# Mutating a minibinder against a PRC-barrel protein

The target is a PRC-barrel domain-containing protein from Syntrophomonadaceae, or possibly one domain of it.

Target sequence: MKLRNILSLPVFYEPTATVIGSVKEVVVDDSYRIDYLIINTNESEVRMIPSPCFVLGQHAVLIHDMASIKPCPAREESTVYEKKVGDVIYDEQGREVGAVSDFIISAQDHRVWGVEVYSGALNDILQGRCEIPLDQVTWKSITSAVIESERRA

Starting binder: NSFDPKTFLKVDMPNLSESQQKLVIPLLRKALLGESVIIGEDSLIGTVIDPDTGREKRVTLKYKVENFVMKVTGFESEDAN

Folding the sequences together gives this model.
Amino acid sequence: MKLRNILSLPVFYEPTATVIGSVKEVVVDDSYRIDYLIINTNESEVRMIPSPCFVLGQHAVLIHDMASIKPCPAREESTVYEKKVGDVIYDEQGREVGAVSDFIISAQDHRVWGVEVYSGALNDILQGRCEIPLDQVTWKSITSAVIESERRA
Amino acid sequence: NSFDPKTFLKVDMPNLSESQQKLVIPLLRKALLGESVIIGEDSLIGTVIDPDTGREKRVTLKYKVENFVMKVTGFESEDAN
Repeated sequence: MKLRNILSLPVFYEPTATVIGSVKEVVVDDSYRIDYLIINTNESEVRMIPSPCFVLGQHAVLIHDMASIKPCPAREESTVYEKKVGDVIYDEQGREVGAVSDFIISAQDHRVWGVEVYSGALNDILQGRCEIPLDQVTWKSITSAVIESERRA
Repeated sequence: NSFDPKTFLKVDMPNLSESQQKLVIPLLRKALLGESVIIGEDSLIGTVIDPDTGREKRVTLKYKVENFVMKVTGFESEDAN
């Protein structure tokens, strides 16, 4: 699932079948895993839910225990998502392929397994956006990466 | 898609027994996860494990959404051999 599709999902408390808030932000760590979610509660409070405490669904984030909702931690640096979105993607010949537009999340294990690539509005309309496995991406600088598109024939 | 979790804040089951309510929660869970549930106009149909017996049950849940509440209007269950 695309990381942006997790934004604004309802947070569903299973024991009482109630919606208690919505996802405001997805925090990805340097190991390319979801560390925690930031949520808006129904009372307009900002809180966090650690990765082990929630289940990602197509239509909601599920929690079983209200104690899973915690005060937000202090954060001094941008997340890996904030750092990598917009990075330019080149092929092995140095040709520009596009830019990172999103992360692709495994709902089962909360891992980033790939990146979505934006290649221009017209090309994306005609062909859709490319999804590239993360293990085919080599980050060359703070703003660029190279892909090995032939490795997954 | 008629099943939209953004349209309701809670589920109200006023006419269901405690044992019937125990089957609704796992059905809703499957629907919310995007798992194998048949989504009708005002219904959900799926197979769940009965927590009291361990048997598979096919559950049909009928509902309507009013004022941000999903109100259960019908419930049927049968053994799913």

Every structure and binding effect here is computed, and none has been measured.

Mutant 1. With the starting binder as the reference, lysine 10 goes to glutamine and leucine 32 to tryptophan. Predicted affinity falls sharply. Lys10, on a binder strand, rests against the target's Thr18, while Gln10 only grazes that spot. Trp32, on the binder's helix, keeps leucine's packing against target Phe12, Ala60 and Leu62 and its backbone hydrogen bonds to Gln58 and His59. The visible loss is at position 10, but the mutations are not tested separately.

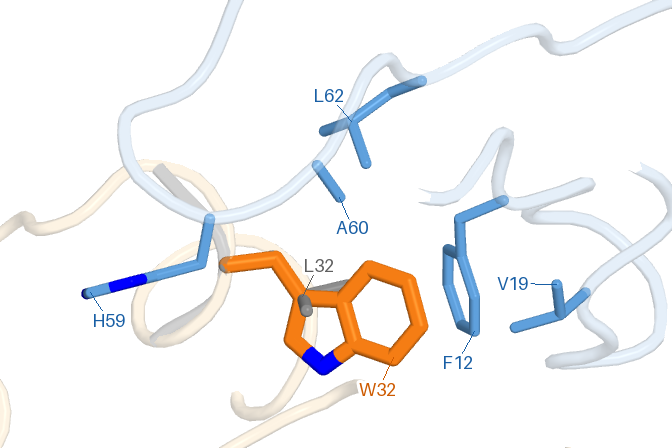
Leucine 32 to tryptophan near target Phe12, His59, Ala60 and Leu62, with the old side chain gray, the new one orange and target residues blue. Only one of the repeated predictions is pictured each time, with dashes for its possible hydrogen bonds; the text follows the consensus of the predictions, so the two can differ.

Mutant 2. Two loop residues change, leucine 9 to lysine and glycine 34 to asparagine. The modelled interaction gets weaker. Lys9 keeps both the packing and the backbone hydrogen bond with target Val19, and Asn34 presses against target Gln58, which glycine only brushes. Next door, binder Leu33 picks up target Val55 but loses its backbone bond to Gln58. Replacing flexible glycine may disturb this end of the helix, though Lys9 could also contribute.

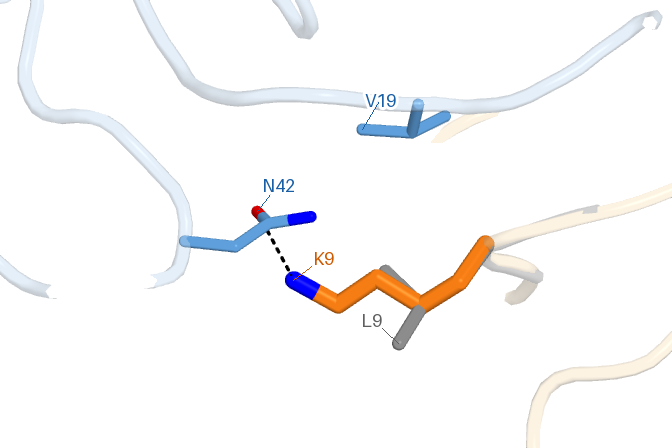
Leucine 9 to lysine, beside target Val19 and Asn42.

Mutant 3. Serine 36 to aspartate leaves predicted affinity about where it was. Neither side chain makes steady contact with the target from this loop, so the added negative charge has no evident partner.

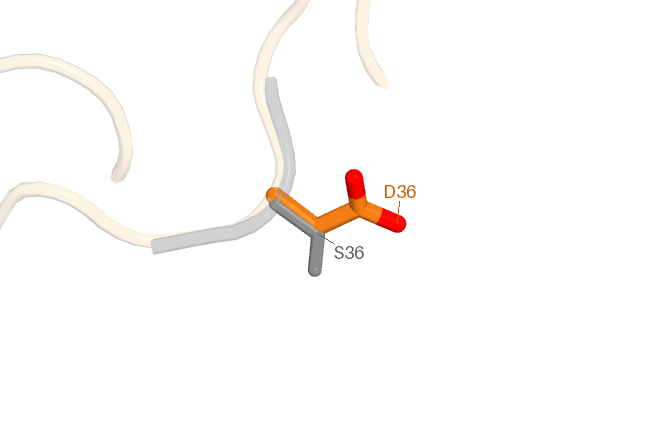
Serine 36 to aspartate, with no target residue close enough to draw.

Mutant 4. Phenylalanine 8 to leucine is paired with leucine 32 to tryptophan. The pair is computed to be roughly neutral. Loop position 8 is marginal with either side chain. Trp32 holds on to target Phe12, Ala60 and His59 but lets go of Leu62 and Gln58, and binder Leu9 stops packing on target Val19. Tryptophan can evidently be accommodated in this combination, which casts some suspicion on Gln10 in mutant 1.

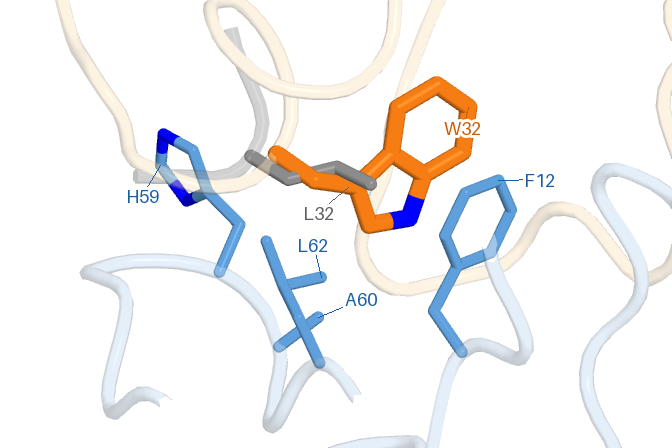
Leucine 32 to tryptophan, among target Phe12, His59, Ala60 and Leu62.

Mutant 5. The mutation is isoleucine 38 to glutamate, and the modelled interaction hardly changes. Trading a hydrophobic side chain for an acid is a big chemical step, but this loop position has no lasting hold on the target before or after.

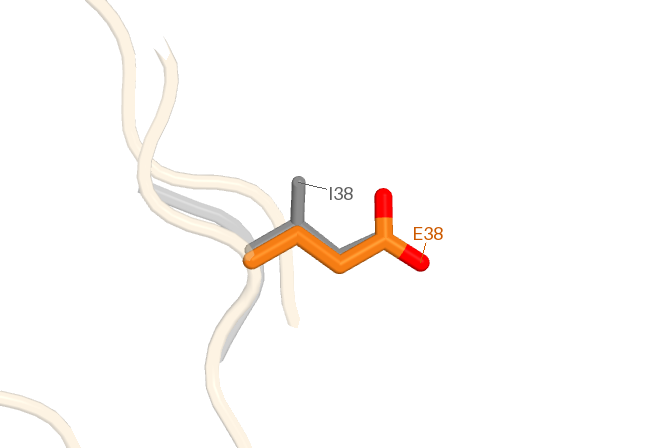
Isoleucine 38 to glutamate, with no target residue within drawing range.

Mutant 6. Proline 5 to leucine together with phenylalanine 8 to tyrosine is computed to be unfavorable. Pro5 sits against target His59, whereas Leu5 reaches for Pro10, Phe12 and Val19, and Tyr8 stays peripheral. Binder Leu32 gains packing on His59, but Leu9 stops packing on target Val19 and Arg29 on target Glu14. The larger side chain at position 5 may win its contacts at the expense of existing ones, though tyrosine's share is unknown.

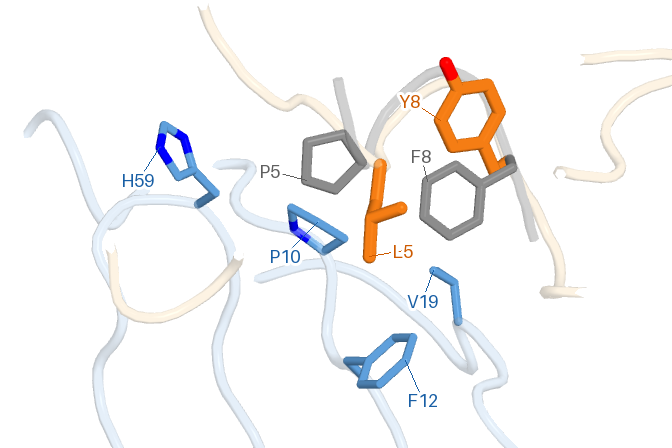
Proline 5 to leucine and phenylalanine 8 to tyrosine, near target Pro10, Phe12, Val19 and His59.

Mutant 7. On the helix, leucine 28 becomes histidine. The modelled interaction gets much weaker. Leu28 only skims target Ala17, while His28 packs against target Phe12, and binder Phe3 and Pro5 gain contacts too. However, binder Val11 loses both its packing and its backbone hydrogen bond with Ala17. The polar ring probably disrupts the pairing of binder and target strands, a loss the new contacts do not seem to offset.

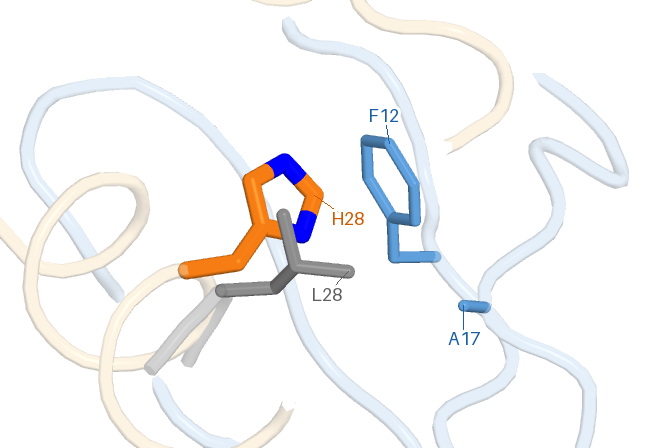
Leucine 28 to histidine, next to target Phe12 and Ala17.

Mutant 8. Glutamine 20 to glutamate is combined with isoleucine 38 to glutamate. Predicted affinity holds about level. Neither the helix position nor the loop position engages the target steadily, which probably explains why the extra charge matters so little.

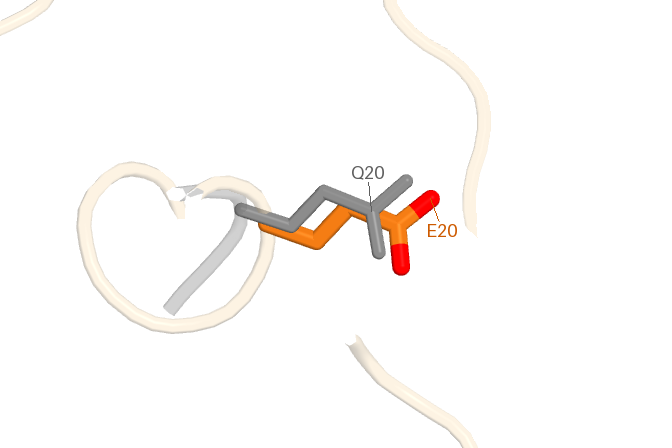
Glutamine 20 to glutamate, with no target residue near enough to show.

Mutant 9. Arginine 29 goes to histidine and leucine 32 to methionine, both on the helix. The result is computed to be strongly unfavorable. In the reference, Arg29 forms a salt bridge with target Glu14 and lies against Leu62. Histidine is shorter and mostly uncharged, so it would struggle to do the same, whereas methionine resembles leucine. That is only a chemical argument, since the mutant has no reliable bound pose to inspect.

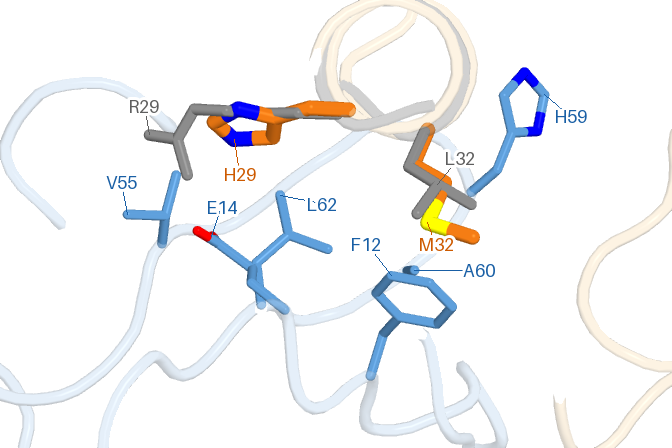
Arginine 29 to histidine and leucine 32 to methionine, with target Phe12, Glu14, Ala60 and Leu62.

Mutant 10. Changing proline 5 to alanine makes little difference to predicted affinity. Alanine still packs against target His59, and the backbone of binder Phe3 gains a hydrogen bond to that residue. A small side chain appears sufficient here, even without proline's rigid ring.

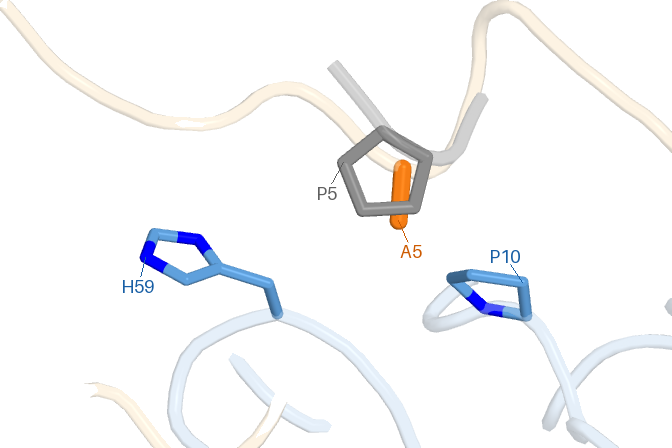
Proline 5 to alanine, near target Pro10 and His59.

Mutant 11. Isoleucine 25, on the helix, becomes lysine. Predicted affinity rises, and this mutant becomes the reference. Ile25 makes only glancing contact with target Glu14 and Ala17, but Lys25 hydrogen bonds to the backbone of target Pro15. Binder Val11 also gains packing on target Phe12. A long side chain with a charged tip seems well suited to reaching a carbonyl on this acidic loop.

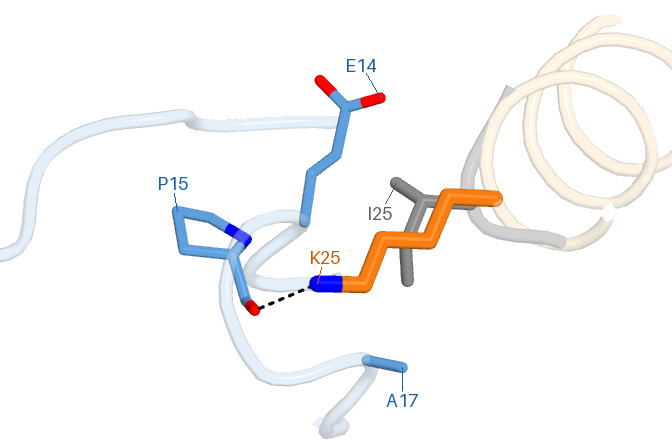
Isoleucine 25 to lysine, beside target Glu14, Pro15 and Ala17.

Mutant 12. Next come lysine 6 to arginine and phenylalanine 68 to arginine, both in loops. The modelled interaction gets stronger, and both mutations join Lys25 in the reference. Arg6 packs on target Pro10 as lysine does, and binder Pro5 now joins it there. Position 68 has no steady target contact in either form. Snugger packing around Pro10 is a plausible explanation, but neither mutation can be credited alone.

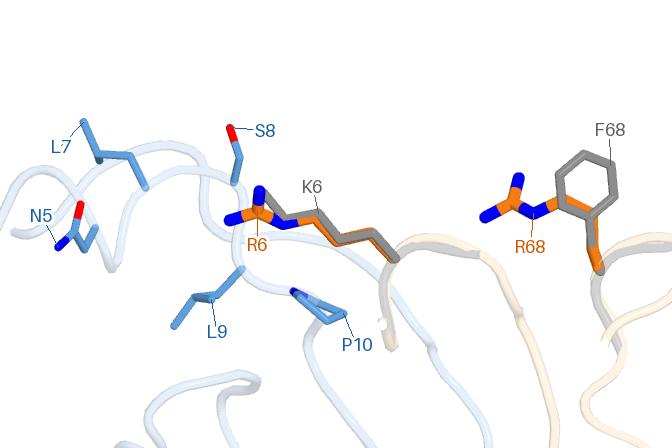
Lysine 6 to arginine and phenylalanine 68 to arginine, with target residues including Ser8 and Pro10.

Mutant 13. Proline 14 to serine with leucine 32 to methionine is computed to be favorable, and both are carried into the reference. The contacts do not explain the gain. Binder loop position 14 stays off the interface, and Met32 keeps leucine's packing on target Phe12, Ala60 and Leu62 and its backbone bonds to Gln58 and His59. Methionine's acceptance here does point toward His29 as the problem in mutant 9, although the backgrounds differ.

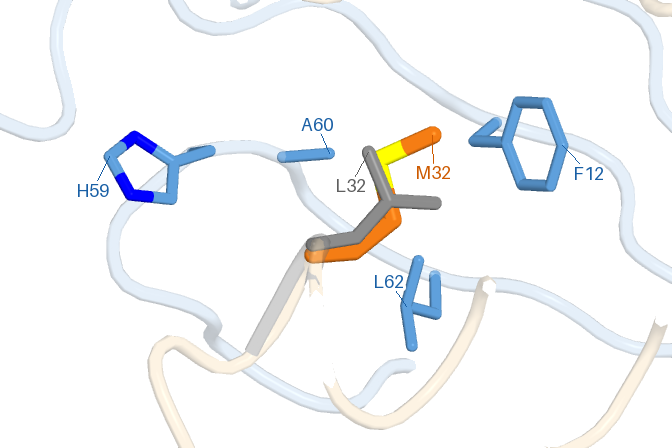
Leucine 32 to methionine, among target Phe12, His59, Ala60 and Leu62.

Mutant 14. Arginine 6 changes to aspartate and leucine 33 to phenylalanine. Predicted affinity falls steeply, and no dependable pose emerges. In the reference, Arg6 lies on target Pro10, while Leu33 packs against target Leu62 and hydrogen bonds to the Gln58 backbone. Aspartate shortens one side chain and reverses its charge, and phenylalanine adds a rigid ring at the other. Either could be responsible.

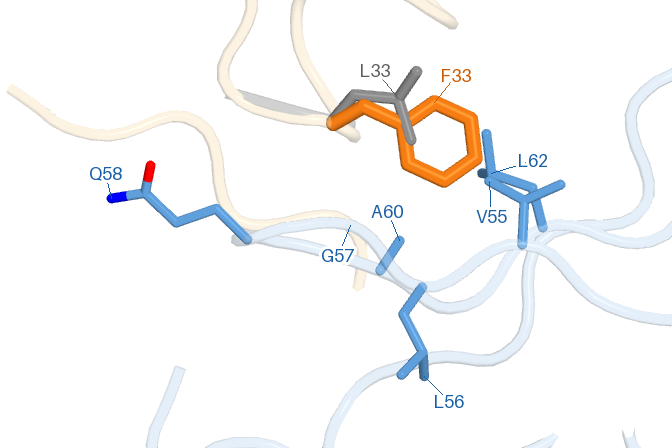
Leucine 33 to phenylalanine, laid onto the earlier design's pose, near target Val55, Gln58, Ala60 and Leu62.

Mutant 15. Methionine 32 to arginine is computed to be highly unfavorable. Met32 occupies the hydrophobic patch formed by target Phe12, Ala60 and Leu62, and the arginine version cannot be placed on the target with confidence. Leucine, methionine and tryptophan can all sit there, so the likely trouble is burying a charge among nonpolar groups.

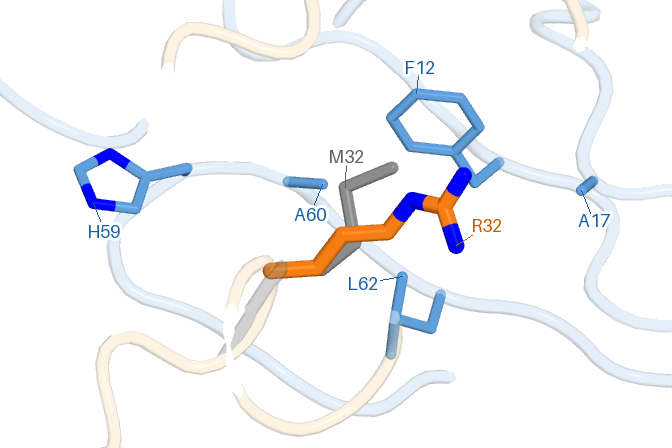
Methionine 32 to arginine, with target Phe12, His59, Ala60 and Leu62.

Mutant 16. With leucine 9 changed to valine, the modelled interaction stays much the same. The shorter side chain no longer packs on target Val19, but the backbone hydrogen bond to it survives, and binder Arg6 gains a bond to the backbone of target Ser8. Side-chain packing at position 9 looks dispensable, at least with that possible compensation. The reference keeps leucine.

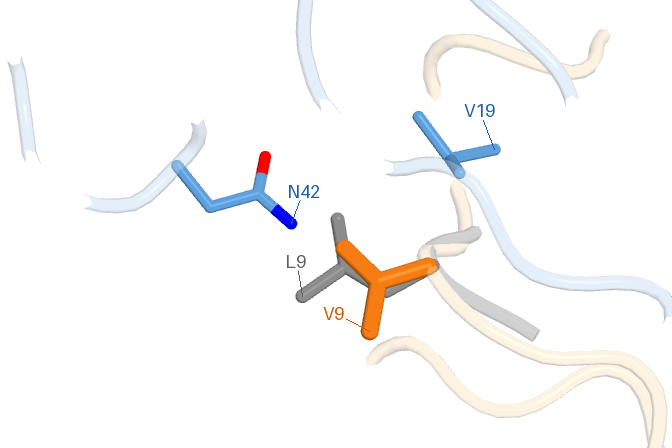
Leucine 9 to valine, beside target Val19 and Asn42.

Mutant 17. Leucine 33 becomes asparagine, and predicted affinity falls. Leu33 packs on target Leu62 and bonds to the Gln58 backbone, whereas Asn33 manages only faint contact with Leu62 and the loop from Val55 to Gln58. The polar side chain probably seats the helix less firmly on this surface. Mutant 2 loses the same backbone bond and also has a weaker modelled interaction.

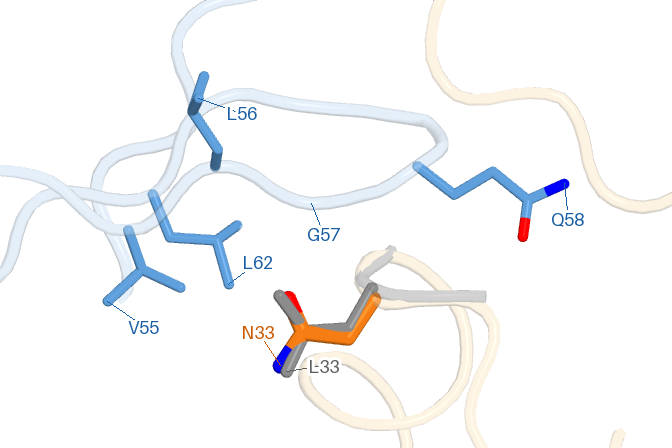
Leucine 33 to asparagine, near target Val55, Leu56, Gly57, Gln58 and Leu62.

The best design overall is mutant 13, which carries Arg6, Ser14, Lys25, Met32 and Arg68. Its predicted affinity is far above that of the starting binder, and its interface is modelled with confidence.

Final binder: NSFDPRTFLKVDMSNLSESQQKLVKPLLRKAMLGESVIIGEDSLIGTVIDPDTGREKRVTLKYKVENRVMKVTGFESEDAN

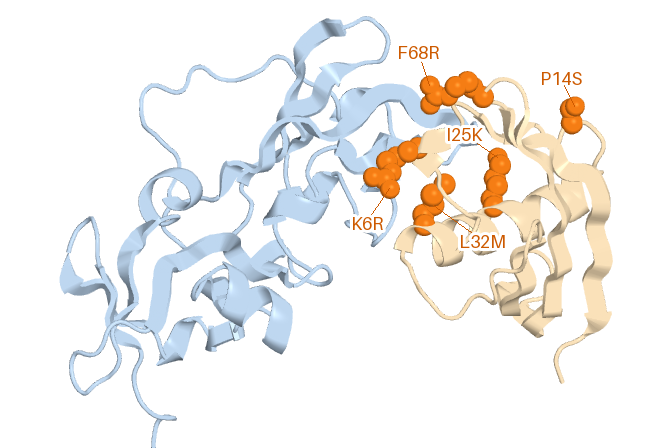
The final complex, with the target pale blue, the binder pale orange and the side chains that differ from the start as orange spheres.

For this target, the predictions favor a hydrophobic helix face on Phe12, Ala60 and Leu62. That means methionine or leucine at binder position 32 and leucine at 33, with backbone hydrogen bonds to the target's Gln58 and His59. At the target's Glu14 and Pro15 loop they favor long, positive side chains, with Arg29 making the salt bridge and Lys25 reaching the backbone.

They also favor keeping the backbone pairing of binder Leu9 and Val11 with target Val19 and Ala17. Valine can substitute at 9, while Lys10 against target Thr18 is worth retaining on less direct evidence. Near the target's His59 and Pro10, proline or alanine suits binder position 5, and arginine or lysine suits position 6. Binder positions 20, 36 and 38 accept acids with little computed effect.

The clearest things to avoid, by these predictions, are arginine at 32, histidine at 28 and asparagine at 33. Gln10, His29, and the pairs Lys9 with Asn34, Leu5 with Tyr8, and Asp6 with Phe33 are suspect too, though none of these mutations is tested alone.